# Mutations in a minibinder against a Leptospira lipoprotein

The binder covered a surface of a Leptospira lipoprotein where strands bearing aliphatic and aromatic side chains were bordered by loops rich in polar and charged residues. The starting design, a 65-residue minibinder, met this surface mainly through its first helix and a loop. All structures and effects on binding described here were computed, not measured.

Target sequence: MKDIQKYAVIFGLLLSSLLNCKNEEKDDTTPMFLLTIAGLSSGYNCSATVSGKVASLPAMTANTSVQTLIYGKVPFVNHSIAAVKVTGAVNGTKIVFTGRNVADFDEGTSNNASAPLIYNTSSCPLSDSTQDTTRSTYTTDSEGQYGSATGDGPYTYTLNATKGGDYYFVFYLASRTAEPATTTFQLQ

Starting binder: MDFFLAFQLAKLRRRMPGYEFTVEYEGPDPDADEPRVLKDPDDPNVYYYYDNGNRYRITATPIPQ

Folding the sequences together gives this model.
């Protein structure tokens, strides 16, 4: 009898946890295939696929003012994720980032892994097929292995627009508890 | 593979074109509380992935031509 009662309590707690997760969604959406729409409705206006894995994220469009990147959260792991969109770049267009959030905090000690993922497309969702996997559409001082990757920048990306003038820069910060350090971006 | 590891591997693949990457479990590491990837100081083809009290080795191997 005690063992049956223990299982009922444990099972009830698990069900309550699942229901509480659903109830904490601000949009009241329940179907999993509608999560992308709910994310867009609540300010998560973009999604990205990386090796078949999908995350919803906020995206901001860059302009010539200094802007502060607003991060979203990846569910369950509570990591920080965000994108910066550039529209209408031409050969020589520059975007400048500041802050250690351009690299993950332990990745910032890796002289080759601190860059965002970069997509050549005009709209979300961001698919693997539009990712620049060869560094063919930009140059940068932040992926030069040994440059300014040790500090808060500035980190400059110079775009060549050979696959169109629209870019997305996707940043991912793997910290469950720390707030992201301030990341800024500016078209020049 | 979760999204964080997929993201880090995508950055590594861009950094090291012509390589394939394997991830092998090495054992518990009680200091591995937050996810991170660190480069091996001596081997340019080795990285370590830390997550949830565990350590994994990431090895880059040239793709045969």

All mutations were in the binder. Each mutant was made from, and compared with, the reference, meaning the best design up to that point.

## 1. Positions 1, 11, 36 and 37

The mutant p.Met1Thr/p.Lys11Arg/p.Arg36Ala/p.Val37Tyr was predicted to leave binding about the same and was not retained. In the helix, Lys11 had lain against target Ala115 and Leu117, whereas Arg11 formed a salt bridge with target Asp104 and a hydrogen bond to the Tyr172 backbone. Thr1 exchanged a backbone hydrogen bond to target Lys53 for contact with Val77, and binder Glu34 lost target Ser175. Gains and losses may have cancelled.

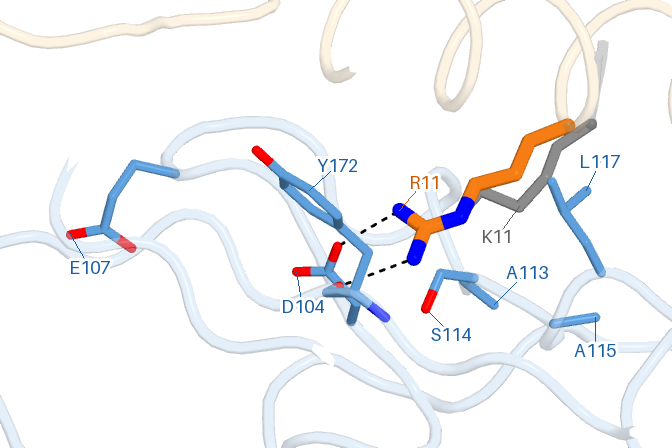
Close-up of p.Lys11Arg with target Asp104, Ser114, Ala115, Leu117 and Tyr172, showing the old side chain in gray, the new one in orange and target residues in blue. Here and below, any dashes link polar atoms that lie close in one sampled model; the description keeps to bonds found in a majority of the models.

## 2. Position 34

On its own, p.Glu34Asp was predicted to improve binding, and it became the reference. In the binder loop, Glu34 had hydrogen-bonded to target Ser175 and Thr177. Asp34 kept the Ser175 bond and replaced the other with one to the Arg176 backbone. With charge unchanged, the shorter, less flexible side chain probably fitted this target loop better.

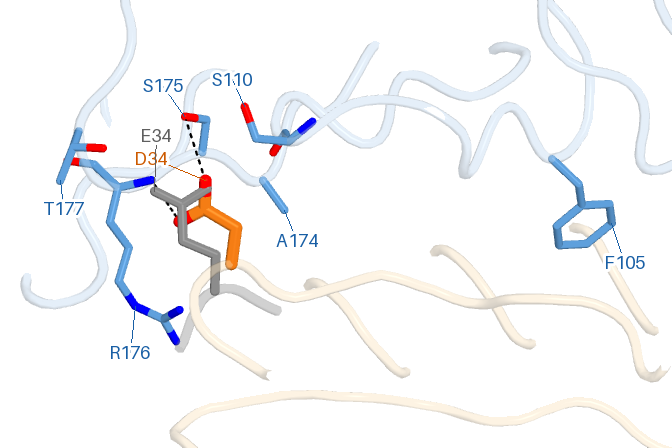
Position 34 in p.Glu34Asp, with target Ser175, Arg176 and Thr177.

## 3. Positions 14, 34, 35 and 37

The combination p.Arg14Gly/p.Asp34Leu/p.Pro35Glu/p.Val37Ile was predicted to impair binding severely and was discarded. No reliable binding arrangement emerged. In the reference, binder Arg14 had formed a salt bridge with target Glu143 and hydrogen bonds to Tyr138 and the Pro116 backbone. Glycine could not replace that side chain, nor leucine the carboxylate of binder Asp34, although neither loss was isolated.

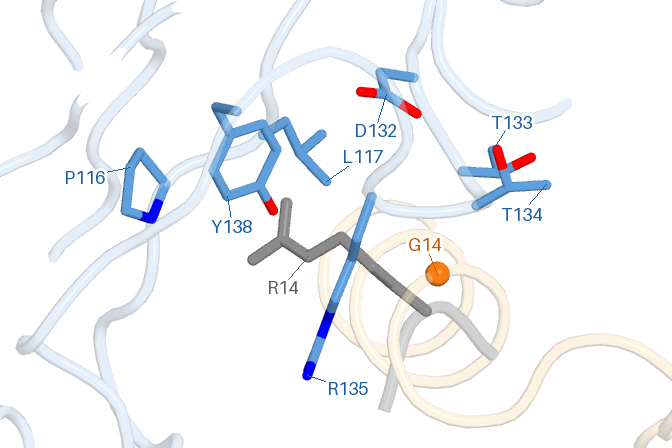
The p.Arg14Gly site, with target Pro116, Thr133, Arg135 and Tyr138.

## 4. Positions 1, 12 and 13

For p.Met1Lys/p.Leu12Arg/p.Arg13Glu, binding was predicted to weaken greatly, and the reference stood. The binder could not be placed with confidence. Its Leu12 had rested on target Phe105, and its Met1 backbone had bonded to target Lys53. Replacing a nonpolar contact with a charge, or putting lysine near lysine, may have contributed.

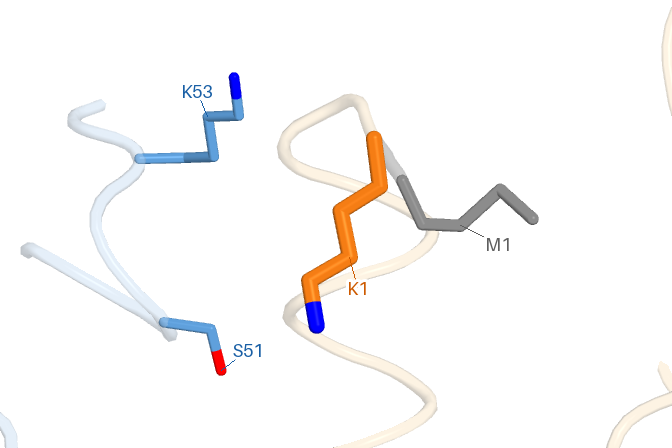
The p.Met1Lys site, with target Ser51 and Lys53.

## 5. Positions 6, 34 and 37

The mutant p.Ala6Ser/p.Asp34Phe/p.Val37Ile was predicted to weaken binding and was set aside. Ser6 touched target Val50 as alanine had, and position 37 stayed marginal. Phe34 lay against target Arg176 but lacked the hydrogen bonds of Asp34, the likeliest source of the decline.

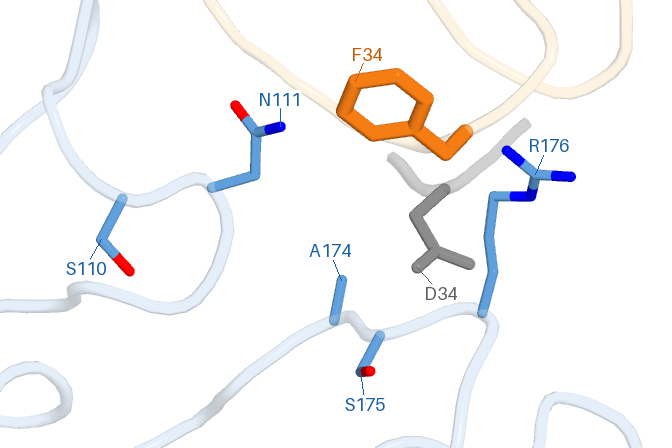
Close-up of p.Asp34Phe with target Ala174, Ser175 and Arg176.

## 6. Positions 1, 11, 14 and 36

Together, p.Met1Glu/p.Lys11Asp/p.Arg14Phe/p.Arg36Val were predicted to impair binding sharply, and none was kept. The model gave no dependable placement. Phe14 could not reproduce the salt bridge or side-chain hydrogen bonds of Arg14, and Asp11 reversed a charge in a region containing target Asp104. These were plausible causes, but their effects could not be separated.

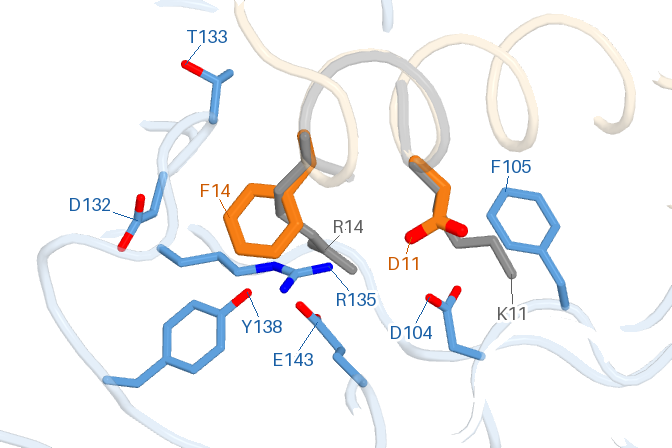
The p.Arg14Phe/p.Lys11Asp sites with target Asp104, Phe105, Arg135, Tyr138 and Glu143, the mutant being laid onto the earlier design's pose.

## 7. Positions 6, 35, 38 and 39

The mutant p.Ala6Glu/p.Pro35Asp/p.Leu38Gln/p.Lys39Arg was predicted to strengthen binding and became the reference. Glu6 kept the contact with target Val50, reached Lys53 and hydrogen-bonded to Ser51. Where Pro35 had only rested against the target, Asp35 added a hydrogen bond to His79 and a salt bridge with Arg176. Gln38 had no lasting contact, while Arg39 touched target Glu107. The new acids seemed well matched to their polar and basic neighbors, though no single mutation could be credited.

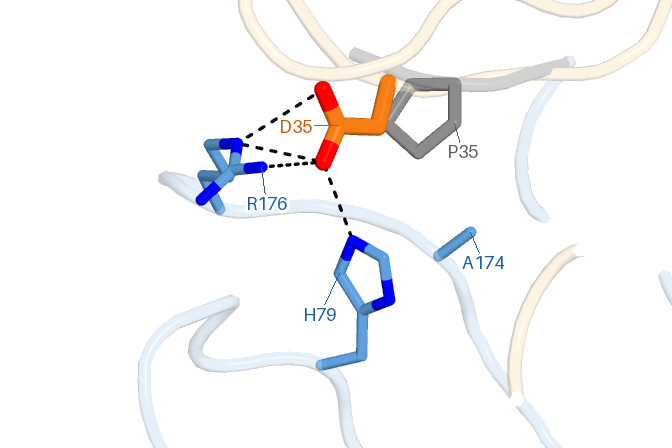
Position 35 in p.Pro35Asp, with target His79, Ala174 and Arg176.

## 8. Position 13

Predicted binding hardly changed with p.Arg13Asn, which was not adopted. Arg13 had only grazed target Ser51, and Asn13 made no persistent contact, suggesting that this helix position contributed little.

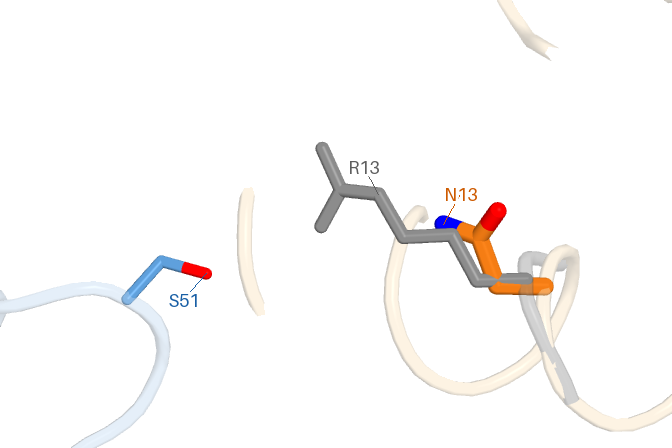
Close-up of p.Arg13Asn with target Ser51.

## 9. Position 11

The mutation p.Lys11Asn was predicted to have little effect on binding, so lysine stayed. Lys11 had lain against target Ala115 and Leu117, while Asn11 touched Phe105 and hydrogen-bonded to the Ala115 backbone. A positive charge was apparently not required here.

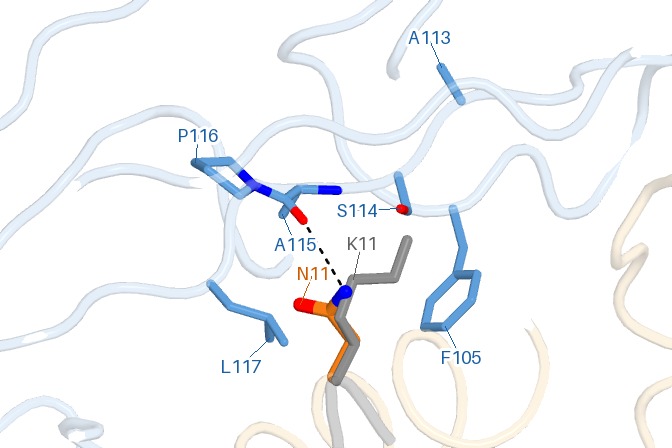
The p.Lys11Asn site, with target Phe105, Ala115 and Leu117.

## 10. Positions 1, 52 and 54

With p.Met1Phe/p.Asn52Asp/p.Asn54Gln, predicted binding remained similar, and the reference was unchanged. Phe1 lost the backbone hydrogen bond to target Lys53 and found no regular partner. Asp52 touched target Arg176 as asparagine had, without a salt bridge, and position 54 stayed out of contact.

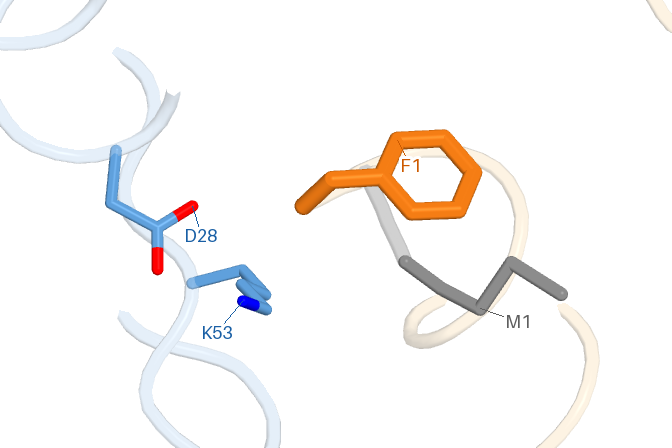
Close-up of p.Met1Phe with target Asp28 and Lys53.

## 11. Positions 6, 34, 35 and 54

The mutant p.Glu6Ala/p.Asp34Glu/p.Asp35Pro/p.Asn54Asp was predicted to weaken binding greatly and was dropped. It restored the starting residues at 6, 34 and 35. Ala6 lost target Ser51 and Lys53, Glu34 lost the hydrogen bonds to target Ser175 and Thr177, and Pro35 lost the His79 bond and Arg176 salt bridge. Asp54 made no lasting contact. The result supported the joint value of the three replaced acids.

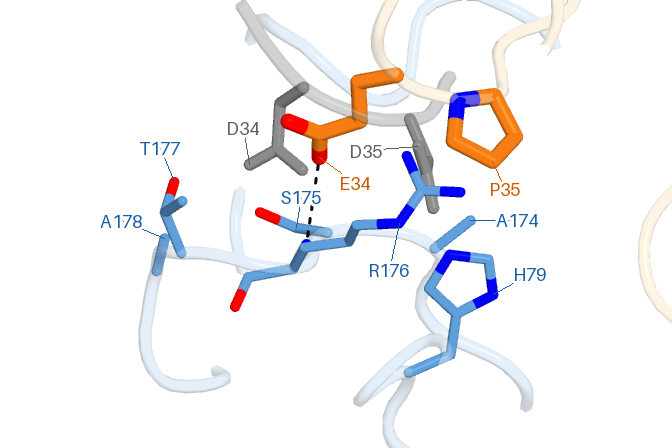
The p.Asp34Glu/p.Asp35Pro sites, with target His79, Ser175, Arg176 and Thr177.

## 12. Positions 1, 8 and 52

The combination p.Met1Phe/p.Gln8Thr/p.Asn52Asp was predicted to improve binding and became the reference. Phe1 gave up the backbone bond to target Lys53 and settled against the nonpolar Val74 and Val77. Thr8 met target Phe105, which Gln8 had only brushed, and Asp52 remained against target Arg176. Binder Asp2 also gained a salt bridge with target Lys53. Since Phe1 and Asp52 had brought no gain in mutant 10, Thr8 may have mattered, but it was not tested alone.

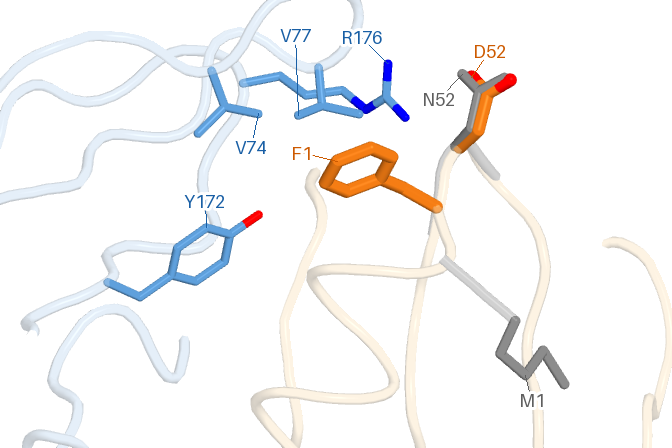
The p.Met1Phe/p.Asn52Asp sites with target Val74, Val77 and Arg176, the old binder being laid onto the new pose.

## 13. Positions 33, 47 and 54

The mutant p.Asp33Leu/p.Tyr47Phe/p.Asn54Gln was predicted to bind about as well as the reference, which was kept. Phe47, in a binder strand, lost the contact that tyrosine had made with target Phe105. Positions 33 and 54 had no stable partner before or after. The lost contact was probably minor, or offset by small shifts elsewhere.

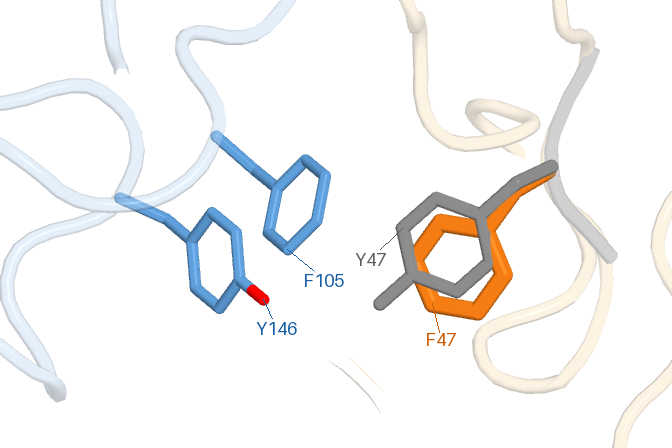
Close-up of p.Tyr47Phe with target Phe105 and Tyr146.

## 14. Position 54

Alone, p.Asn54Gln was predicted to leave binding essentially unchanged and was not carried forward. Neither amide engaged the target from this strand position. Binder Arg15 lost target Tyr146 while binder Arg39 gained it, with no evident net effect.

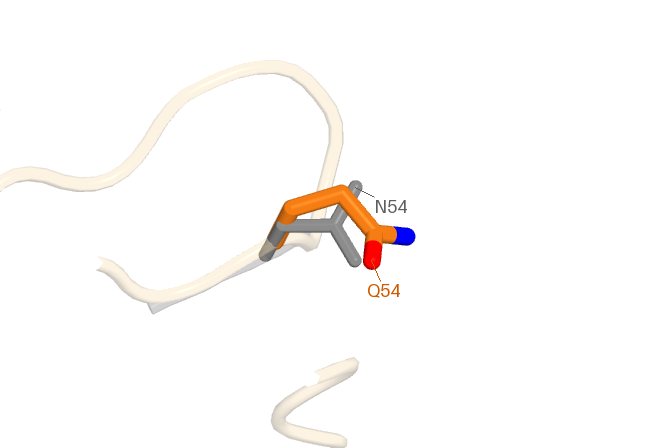
The p.Asn54Gln site, with no target residue close enough to be drawn.

## 15. Position 33

No appreciable change in binding was predicted for p.Asp33Leu, and aspartate remained. Neither residue held a target contact, which probably explained why this loop position, unlike its neighbor 34, tolerated an exchange of acid for hydrophobe.

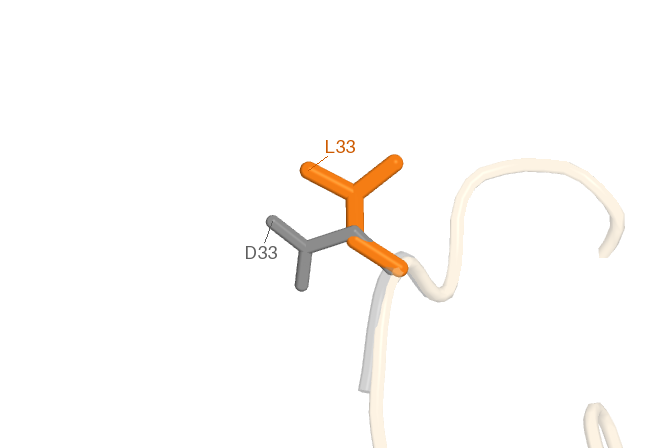
The p.Asp33Leu site, where no target residue lies near enough to be drawn.

## 16. Positions 3, 7 and 39

The mutant p.Phe3Leu/p.Phe7Ser/p.Arg39Val was predicted to impair binding severely and was rejected. Phe3 had nestled among target Val50, Lys53, Val54, Ala55, Ile81 and Tyr172, of which Leu3 kept only Val50 and Tyr172. Phe7 had covered target Leu117, Val170 and Tyr172, whereas Ser7 scarcely reached the surface. Val39 touched target Thr109. Removing both rings probably left the hydrophobic patch poorly filled.

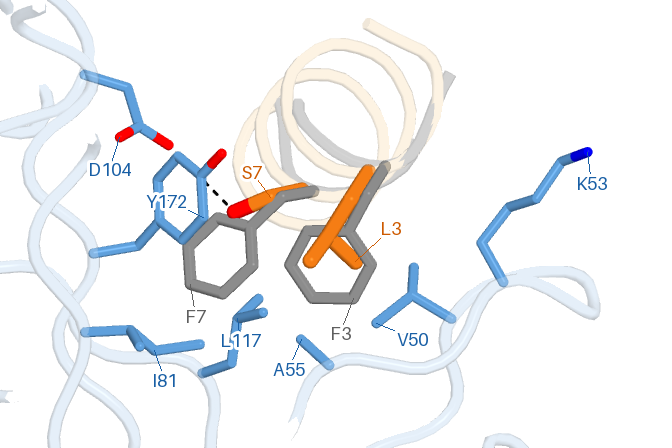
The p.Phe3Leu/p.Phe7Ser sites, with target Val50, Ile81, Leu117 and Tyr172.

## 17. Position 3

By itself, p.Phe3Leu was predicted to weaken binding, so phenylalanine stayed. Leu3 kept target Lys53, Ala55 and Tyr172 and gained Val74, but lost Val50, Val54 and Ile81. Hydrophobicity alone appeared insufficient without the breadth of the ring. The larger decline in mutant 16 suggested an added cost from its other mutations, most plausibly Ser7.

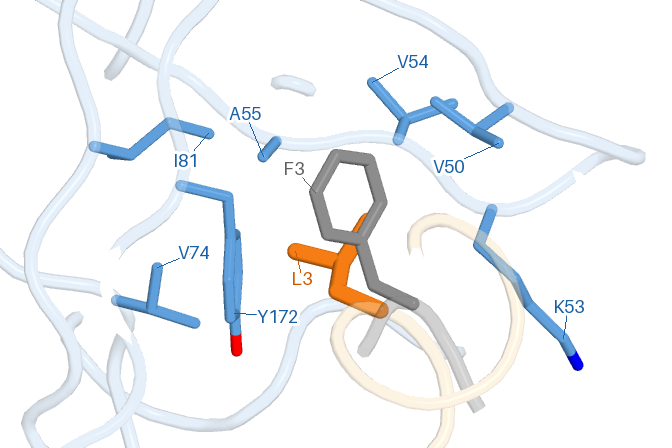
Close-up of p.Phe3Leu with target Val50, Val54, Ala55, Val74, Ile81 and Tyr172.

## 18. Positions 7, 14 and 39

Binding was predicted to weaken greatly with p.Phe7Met/p.Arg14His/p.Arg39Thr, and the reference was retained. Met7 kept target Leu117 and Tyr172 but lost Val170. His14 hydrogen-bonded to target Tyr138 and the Asp132 backbone, yet lacked the Glu143 salt bridge and Pro116 bond of arginine. Position 39 remained peripheral. The shorter, largely neutral histidine and the missing ring at 7 may both have contributed.

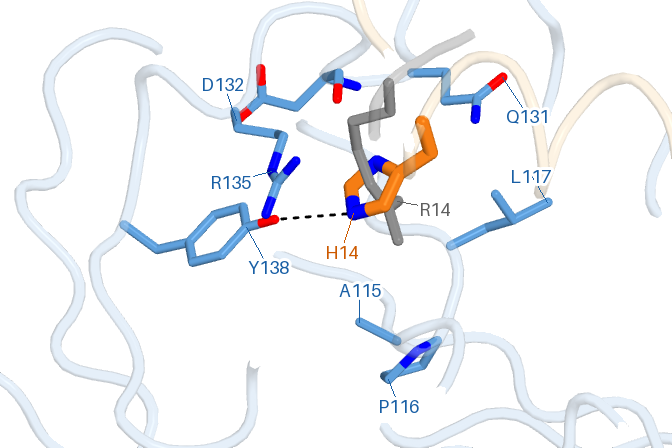
The p.Arg14His site, with target Pro116, Leu117, Asp132, Arg135 and Tyr138.

## The final design and what the predictions favored

Mutant 12 was the best design overall. It carried p.Met1Phe/p.Ala6Glu/p.Gln8Thr/p.Glu34Asp/p.Pro35Asp/p.Leu38Gln/p.Lys39Arg/p.Asn52Asp and was predicted to bind far better than the starting design, with a confidently modelled interface.

Final binder: FDFFLEFTLAKLRRRMPGYEFTVEYEGPDPDADDDRVQRDPDDPNVYYYYDDGNRYRITATPIPQ

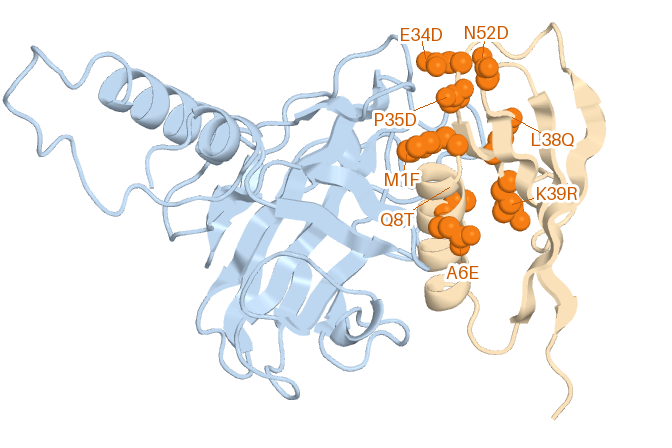
The whole final complex, with the target in pale blue, the binder in pale orange and side chains that differ from the start as orange spheres.

The predictions favored aromatic side chains at binder positions 3 and 7, covering the target's hydrophobic patch around Val50, Ile81, Leu117, Val170 and Tyr172, with binder Phe4 alongside. They also favored arginine at 14, reaching target Glu143, Tyr138 and the Pro116 backbone despite the nearby positive charge of Arg135. Every mutant lacking Phe7 or Arg14 fared much worse, although each carried other mutations.

Around this patch, the predictions favored acids. Binder Asp34 suited the target loop from Ser175 to Thr177 and was the only improvement traced to a single mutation. Binder Asp35, facing target His79 and Arg176, and Glu6, facing target Ser51 and Lys53, were supported as part of a group, as were binder Phe1, Thr8 and Asp52. Binder positions 11, 13, 33 and 54 tolerated the single mutations tried. The changes to avoid, on these predictions, were shrinking the aromatic side chains, replacing Arg14, and exchanging Asp34 for a longer acid or a hydrophobe.